# Reading a minibinder's interface with dynein axonemal light chain 1

The starting design was an 81-residue minibinder that rested two helices and part of a strand against dynein axonemal light chain 1 from Endopterygota. Every structure and binding outcome described here was computed rather than measured.

Target sequence: MAKATTIKEAIKKWEDKTGDQAATATEVSLMFQWPPIEKMDNTLATLTNCEKLSLSTNMIEKVTGLNTFKKLRILSLGRNYIKGFTGMEPLGDTLEELWISYNLIEKLKGIHVLRNLKVLYMSNNLVKEWNLLASDYDYLHVTTRHRRYKGTDTPR

Starting design: VDVIIKLKNAPPSPSQEEALMAMTDEQLKQVFAFLKDLQEKGATSPEDIQKLVNEWAKRFAKFGLAIEYDPKTDTVIIYIL

Predicted complex (target, then binder):
């Protein structure tokens, strides 16, 4: 059985491919790993200057290891198995944009911990009555629609 | 080997993240199945990779995908049709 790619291995692959150093980079992408990443961990702390992080298209269920991010403004977790916003509390004062489309989210419970959040992309989740909930979140730019055209719900 | 996703009928290729978000769940399952097969067979030579790509091409077509291998860049390219 192939074991999941660890955060440490994904960072090493990223450094080898880009020629950049994780500790100084402002944008890091660990998306589409094979074997897919299953667990986030504290190795993410090595991304000390990161402002934009992608972990999209992996197999992550639990969000963790974000305690040391001081500058993270954009986080992409699209196409994972995430059910809610637990574990994102450390990003509460800095995160402006969350891409979490194609996950298993049923409710926006917990989104308020992201106090600086301006944009939330969460199309293709399990929220059923979005129109009834939209008035509670007027301060957010939220996208929940399916689009058949490319480019929908990707980080800028 | 590198694996890149492209959109066949769109303007110049979007970022890899954008391309991956354009895939259906069924298409992505096929891509992961190919990657698993590639790993299990230990295909590292250009000849072995090309052979596997040829074997998967008909299956990918059923899901609106095309697949090719460029040995010069050691890259498998998967197109969303």
């Amino acid at each position: 059985m192939a074991k999941a790619t660890t955060i440490k291995e994904a960072i090493k692959k990223w450094e080898d491919k880009t020629g950049d150093q994780a500790a100084t980079a402002t944008e890091v992408s660990l998306m589409f790993q094979w074997p897919p990443i299953e667990k986030m961990d504290n190795t993410l702390a090595t991304l000390t200057n990161c402002e934009k992080l992608s972990l999209s298209t992996n197999m992550i269920e639990k969000v963790t290891g974000l305690n040391t991010f001081k500058k993270l403004r954009i986080l992409s977790l699209g196409r994972n198995y995430i059910k809610g916003f637990t574990g994102m509390e450390p990003l509460g004062d800095t995160l402006e944009e969350l891409w979490i489309s194609y996950n298993l989210i049923e409710k926006l419970k917990g989104i308020h911990v992201l106090r600086n959040l301006k944009v939330l992309y969460m199309s293709n989740n399990l929220v059923k009555e979005w129109n009834l909930l939209a008035s509670d979140y007027d301060y957010l730019h939220v996208t929940t629609r399916h689009r058949r055209y490319k480019g929908t719900d990707t980080p800028r | 080997v590198d694996v890149i996703i492209k959109l066949k009928n769109a303007p110049p290729s979007p970022s890899q993240e954008e391309a991956l978000m354009a895939m259906t769940d069924e298409q992505l399952k096929q891509v992961f199945a190919f990657l698993k097969d590639l790993q299990e067979k230990g295909a590292t030579s250009p000849e072995d990779i090309q052979k596997l790509v040829n074997e998967w091409a008909k299956r990918f077509a059923k899901f609106g995908l095309a697949i090719e291998y460029d040995p010069k860049t050691d890259t498998v390219i998967i197109y969303i049709l």

On the binder's first helix, Glu17 hydrogen-bonded to the target's Ser54, Ser56 and Ser76, while Leu20 and Met21 lay against target loops. The second helix covered the target's Phe32 and Trp34, and its Asp25 formed a salt bridge with target Arg79. Each trial altered the working design, meaning the best variant so far.

## The first helix and its neighbours

Trial 1 introduced M21W and F32G, and predicted binding deteriorated sharply. Binder Met21 had rested on the target's Gly78, Arg79, Tyr102 and Thr154, and binder Phe32 on the target's Phe32 and Trp34. The variant could not be placed reliably. Crowding by tryptophan and loss of an aromatic ring were both plausible causes.

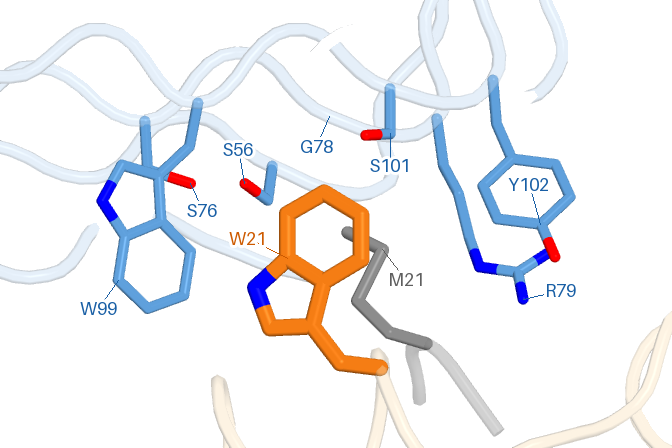
M21W near target Gly78, Arg79 and Tyr102, with the old side chain gray, the new one orange and target residues blue. In every panel, a dashed line is a polar contact in that particular model; the discussion ignores those that don't recur across predictions.

Once V3M and L20K were in the sequence, in trial 2, predicted affinity was far lower. Binder Val3 had only grazed target Phe32, whereas Leu20 had nestled against that ring and target Thr57. No dependable arrangement emerged, perhaps because lysine brought charge into a greasy contact.

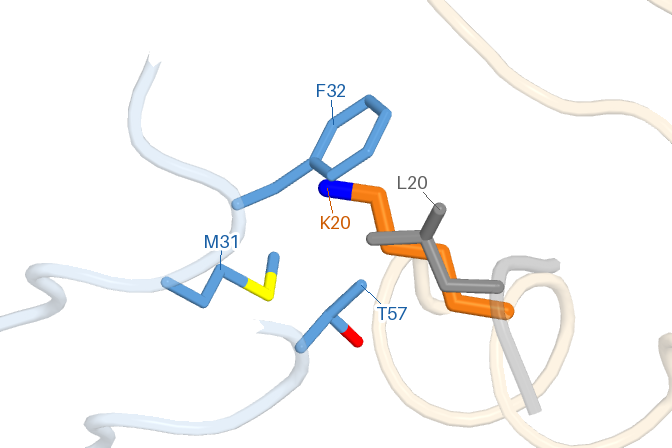
L20K beside target Met31, Phe32 and Thr57.

The consequence of L7P and L20A, in trial 3, was weakened binding in the prediction. The binder's placement was again uncertain. Its Leu7 had lacked a steady target contact, but proline can disrupt a strand, and alanine would remove most of Leu20's packing surface.

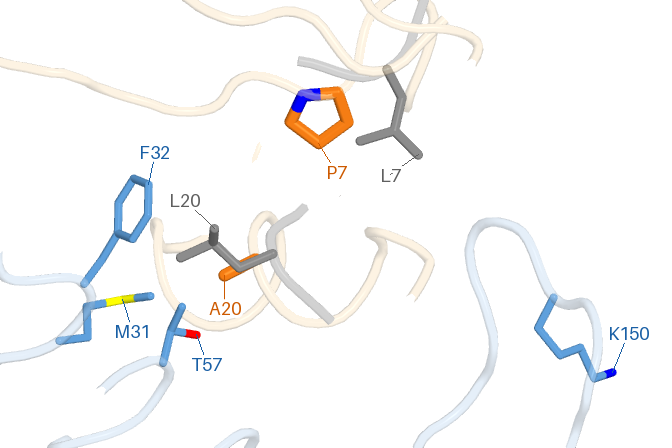
L20A and L7P with target Met31, Phe32, Thr57 and Lys150.

Trial 4, M21K with Q39F, amounted to a large downgrade in modelled binding. Lysine added charge where binder Met21 had packed, and phenylalanine could not reproduce the side-chain hydrogen bonding of Gln39, a partner of target Trp34. With no convincing complex, either explanation remained open.

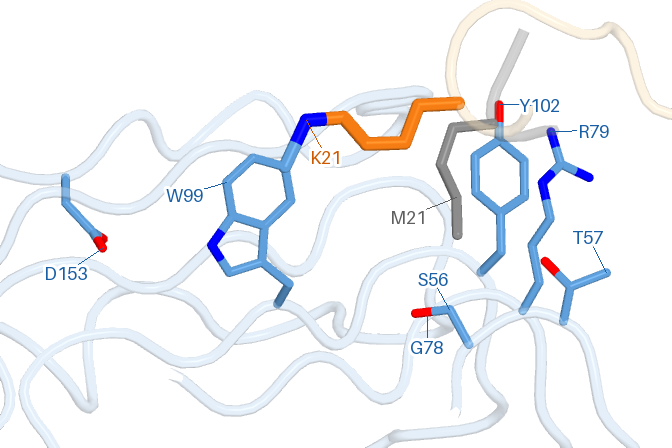
M21K among target Gly78, Arg79, Trp99 and Tyr102.

Taken alone in trial 5, E17A was predicted to bind less tightly than the working design. No clear binding position emerged. A carboxylate is well suited to accepting hydrogen bonds from the target's clustered serines, and alanine's methyl group presumably left them without that partner.

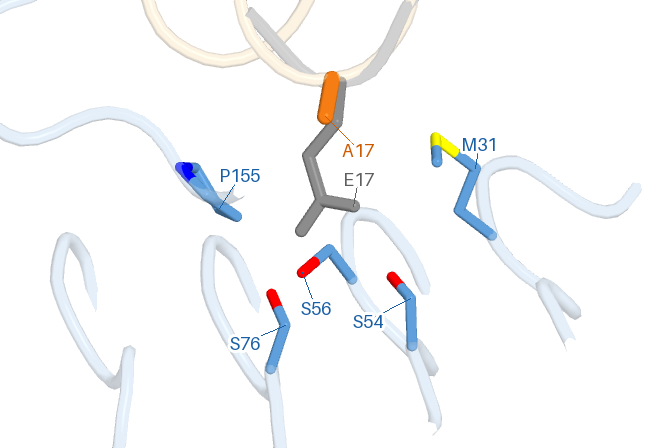
E17A facing target Ser54, Ser56 and Ser76.

Trial 6 paired E17S with L20Q, and computed binding fell steeply. Serine was probably too short to reach the target's serines, while glutamine made a hydrophobic contact polar. The complex was too uncertain to confirm either idea.

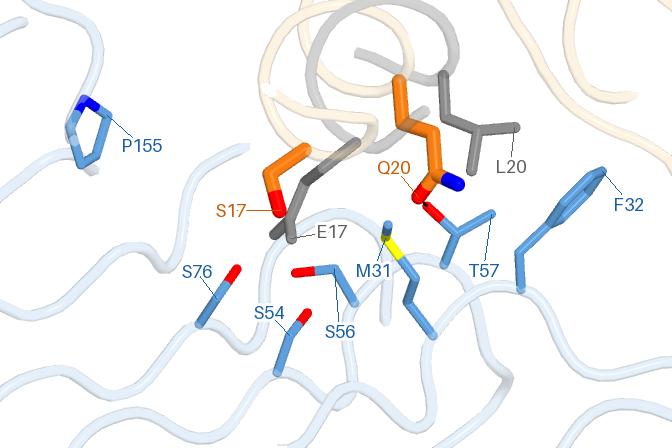
L20Q and E17S with target Phe32, Thr57, Ser54, Ser56 and Ser76.

## Around the target's Phe32

With V31A in place, in trial 7, predicted affinity was about the same. The smaller side chain on the second helix only brushed target Phe32, while binder Leu20 gained contact with target Met31, possibly in compensation. The substitution was not kept.

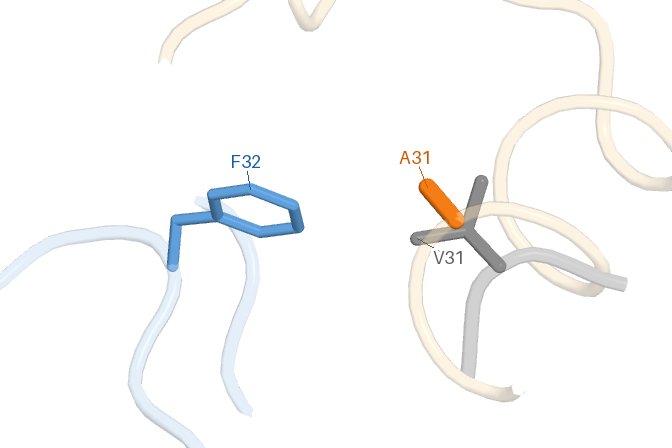
V31A next to target Phe32.

In trial 8, E18R and L20R resulted in much weaker predicted binding. Binder Glu18 had touched target Thr154, but the new residues could not be positioned with confidence. Every replacement of Leu20 had now accompanied a loss, suggesting that leucine's size and greasiness suited the site, although none was tested alone.

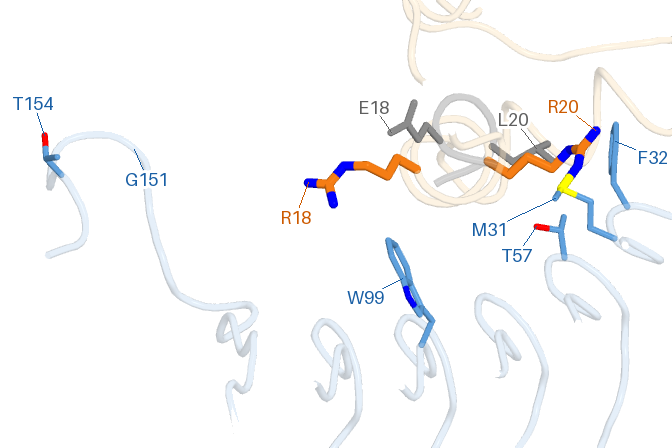
L20R and E18R with target Phe32, Thr57, Trp99 and Thr154.

Trial 9, Q16M with L35K, was an upgrade to predicted binding and became the working design. Binder Gln16 had leaned on target Met31, whereas methionine lay against target Phe32. Lys35 preserved leucine's packing on the target's Phe32 and Trp34 and added a hydrogen bond to that phenylalanine's backbone. Lysine can do both because its long hydrocarbon stem ends in a hydrogen-bond donor. Elsewhere, binder Leu20 picked up target Met31, binder Phe32 reached target Thr57, and binder Met21 lost target Tyr102.

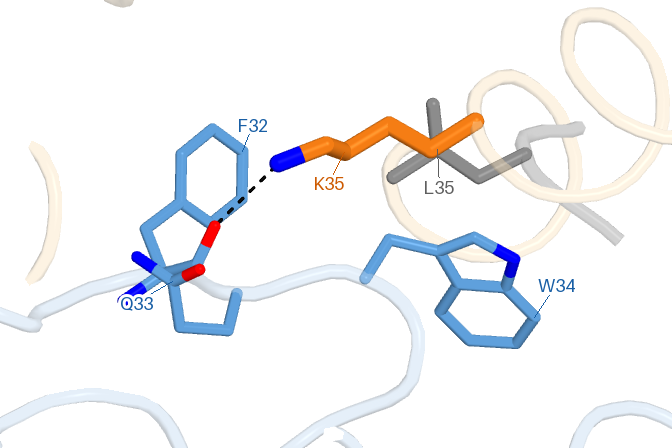
L35K alongside target Phe32, Gln33 and Trp34.

Tried alone again in trial 10, V31A was predicted to bind more tightly than the working design, and was carried forward. Alanine now stayed against target Phe32, and binder Glu17 gained contact with target Trp99. The substitutions at 16 and 35 had perhaps changed the fit enough to favor a smaller residue.

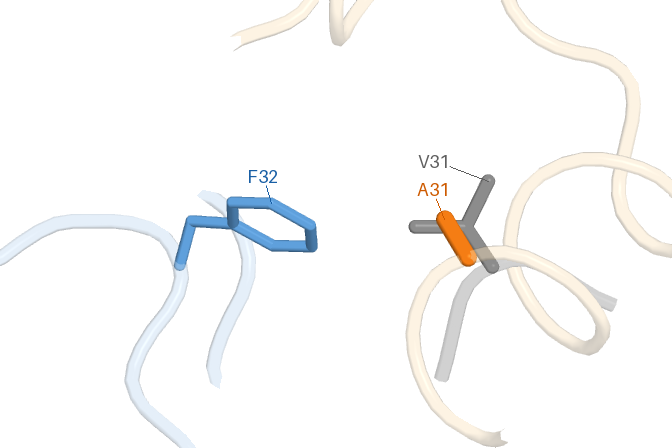
V31A and target Phe32.

## Across the helices and the first strand

Trial 11 brought M21L and K36V, and modelled binding deteriorated badly. Binder Leu21 kept the backbone hydrogen bond to target Arg79 but traded target Gly78 for Trp99 and Tyr102. Val36 touched target Trp34, as lysine had. However, binder Phe32 lost target Pro36 and Gln39 stopped packing against target Trp34, suggesting that the second helix sat less snugly.

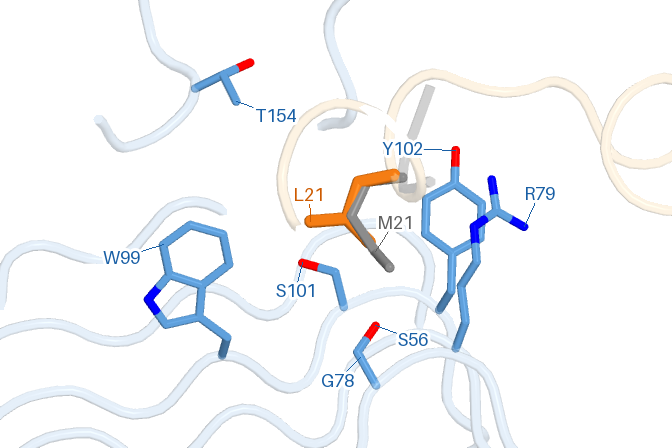
M21L among target Gly78, Arg79, Trp99 and Tyr102.

Once I5F was introduced in trial 12, expected affinity was much lower. This first-strand position still met target Phe32, but binder Gln39 lost both its hydrogen bond and its packing with target Trp34. The larger ring may have disturbed the fit along that target loop.

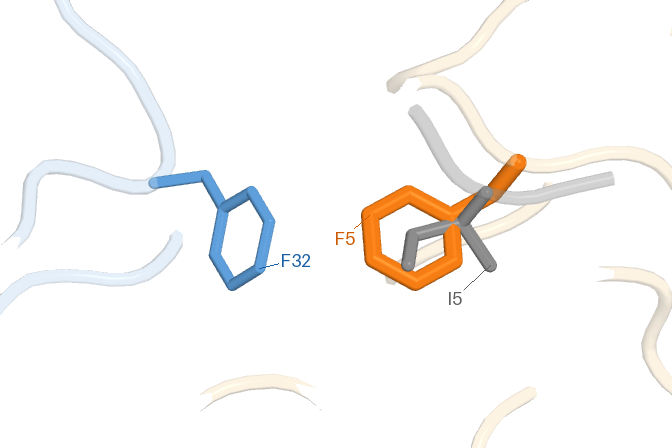
I5F beside target Phe32.

The consequence of I5Q and D25A, in trial 13, was greatly weakened predicted binding. Glutamine still touched target Phe32, but alanine gave up the salt bridge to target Arg79, and the binder shifted. The lost charge pair, the polar group beside an aromatic ring, or both could have been responsible.

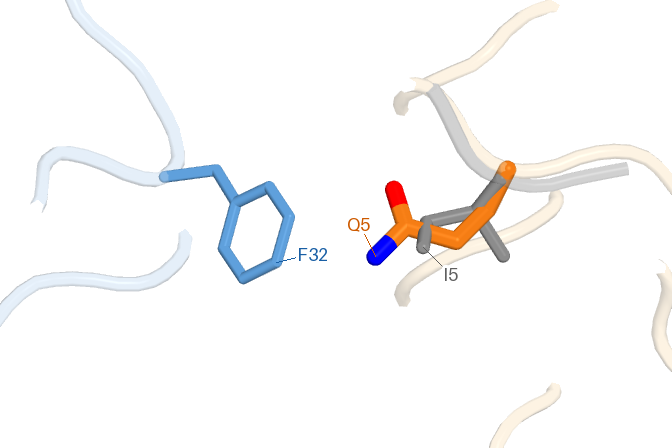
I5Q beside target Phe32.

Trial 14, E17L with E18W, was a major downgrade in computed binding. Binder Leu17 touched the target's Ser76 and Trp99 but made no hydrogen bonds to the serines. Position 18 moved from target Thr154 to Trp99 and Tyr121, and binder Met21 also reached Trp99. The added hydrophobic contact apparently could not replace the polar network, consistent with E17A.

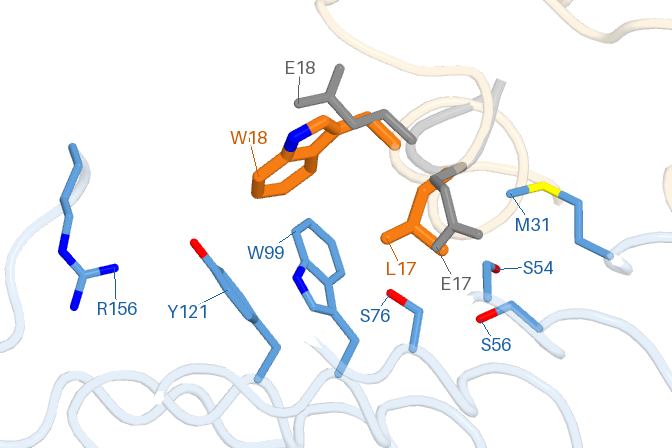
E17L and E18W with target Ser54, Ser56, Ser76, Trp99 and Tyr121.

## The aromatic loop and the interface margins

On its own in trial 15, K35E was predicted to bind far less tightly than the working design. Glutamate retained contact with target Trp34 but lost the packing and backbone hydrogen bond with target Phe32. Unlike lysine's amine, a carboxylate cannot donate a hydrogen bond to a backbone carbonyl, which probably contributed.

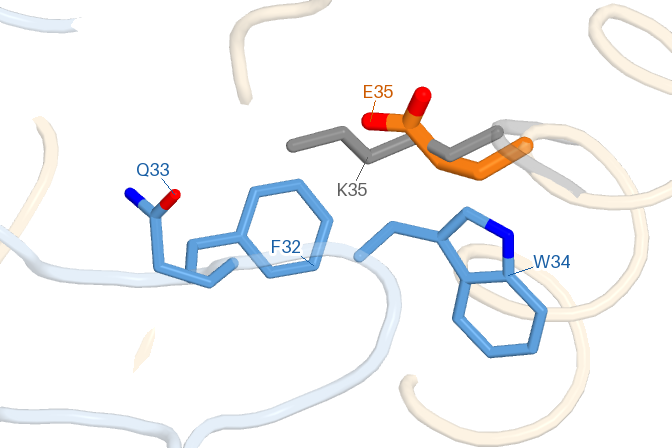
K35E alongside target Phe32, Gln33 and Trp34.

Trial 16 placed I80S in the binder's third strand, and predicted binding declined. Neither residue made steady contact with the target, so direct contacts did not explain the result. The binder did shift, possibly because isoleucine had supported its fold.

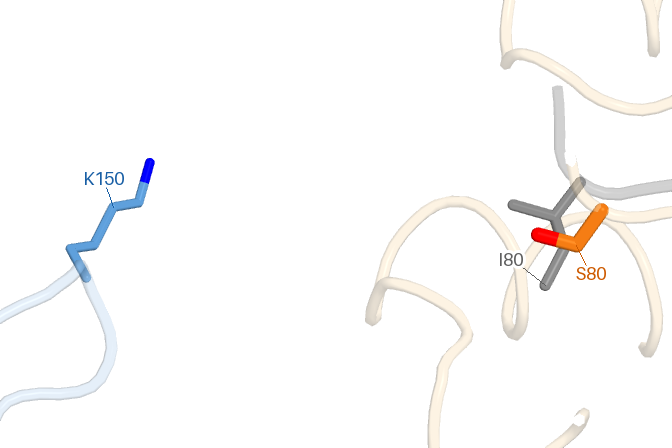
I80S shown with target Lys150.

With E18Q and M23Y in the sequence, in trial 17, modelled affinity was far lower. Binder position 18 exchanged target Thr154 for Trp99, while Tyr23, in a binder loop, kept the backbone hydrogen bond to target Arg79. The binder moved and its Leu20 lost target Met31, but neither substitution could be singled out.

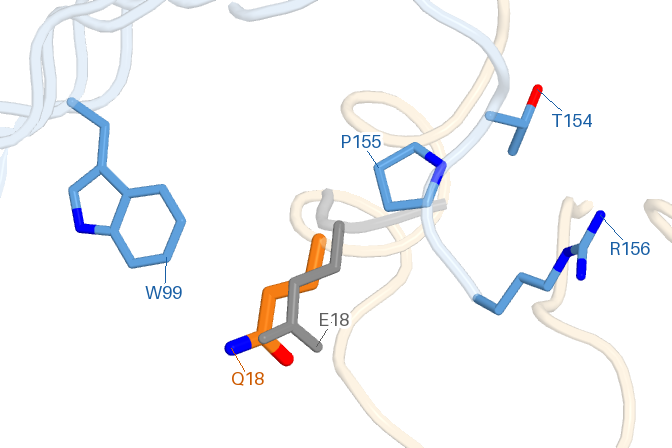
E18Q near target Trp99 and Thr154.

In trial 18, L7I and P14V strengthened predicted binding, and both joined the working design. Binder Leu7 had skimmed target Lys150, whereas Ile7 had no steady target contact, and loop position 14 had none before or after. The contacts left this gain unexplained.

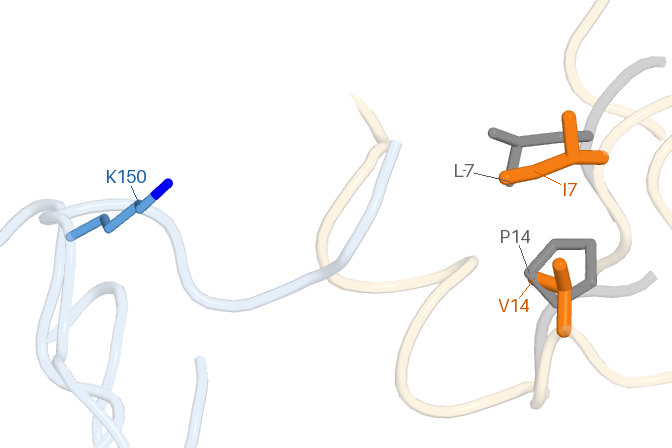
L7I and P14V shown with target Lys150.

Trial 19, K35L, amounted to a large downgrade in predicted binding. The restored leucine still lay against the target's Phe32 and Trp34, but the backbone hydrogen bond was gone. This isolated one half of trial 9 and suggested that lysine's polar tip mattered beyond its packing. Met16's own contribution remained untested.

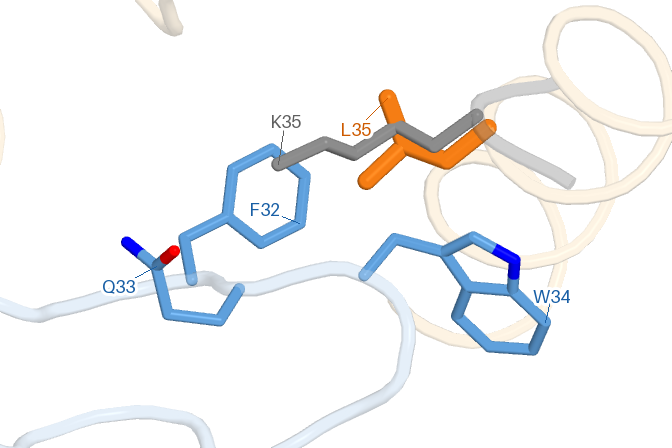
K35L alongside target Phe32, Gln33 and Trp34.

## The interface as a whole

The best design came from trial 18 and carried L7I, P14V, Q16M, V31A and L35K. Its predicted binding was far better than the starting design's, and its confidently modelled interface also included a salt bridge from binder Asp2 to target Lys17.

Final design: VDVIIKIKNAPPSVSMEEALMAMTDEQLKQAFAFKKDLQEKGATSPEDIQKLVNEWAKRFAKFGLAIEYDPKTDTVIIYIL

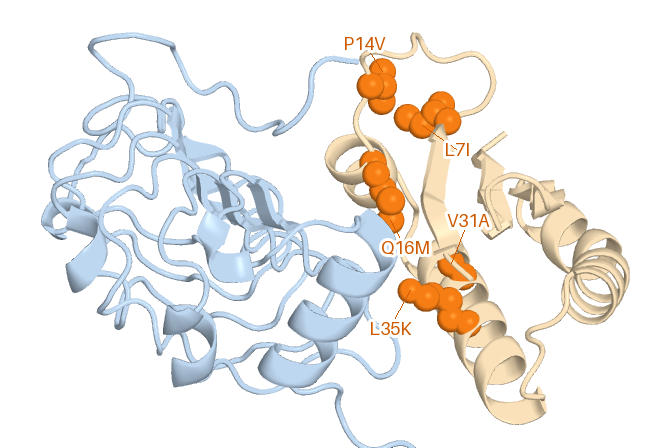
The final complex, with the target pale blue, the binder pale orange and side chains that differ from the start as orange spheres.

The predictions favor a binder that surrounds the target's Phe32 and Trp34 with closely fitted hydrophobic side chains: Ile5, Leu20, Phe32 and, in the company of Met16 and Lys35, a small Ala31. They also favor specific polar partners, most clearly Glu17 for the target's serines and Lys35 for the backbone of target Phe32. Less direct evidence supports keeping Met21 and Asp25 against target Arg79, and Gln39 against target Trp34.

They disfavor an aromatic ring at binder position 5, removal of the carboxylate at 17, and leucine or glutamate at 35. Paired substitutions also caution against small, polar or charged residues at 20. Even Ile80, with no steady target contact, is predicted to serve better than a small polar replacement.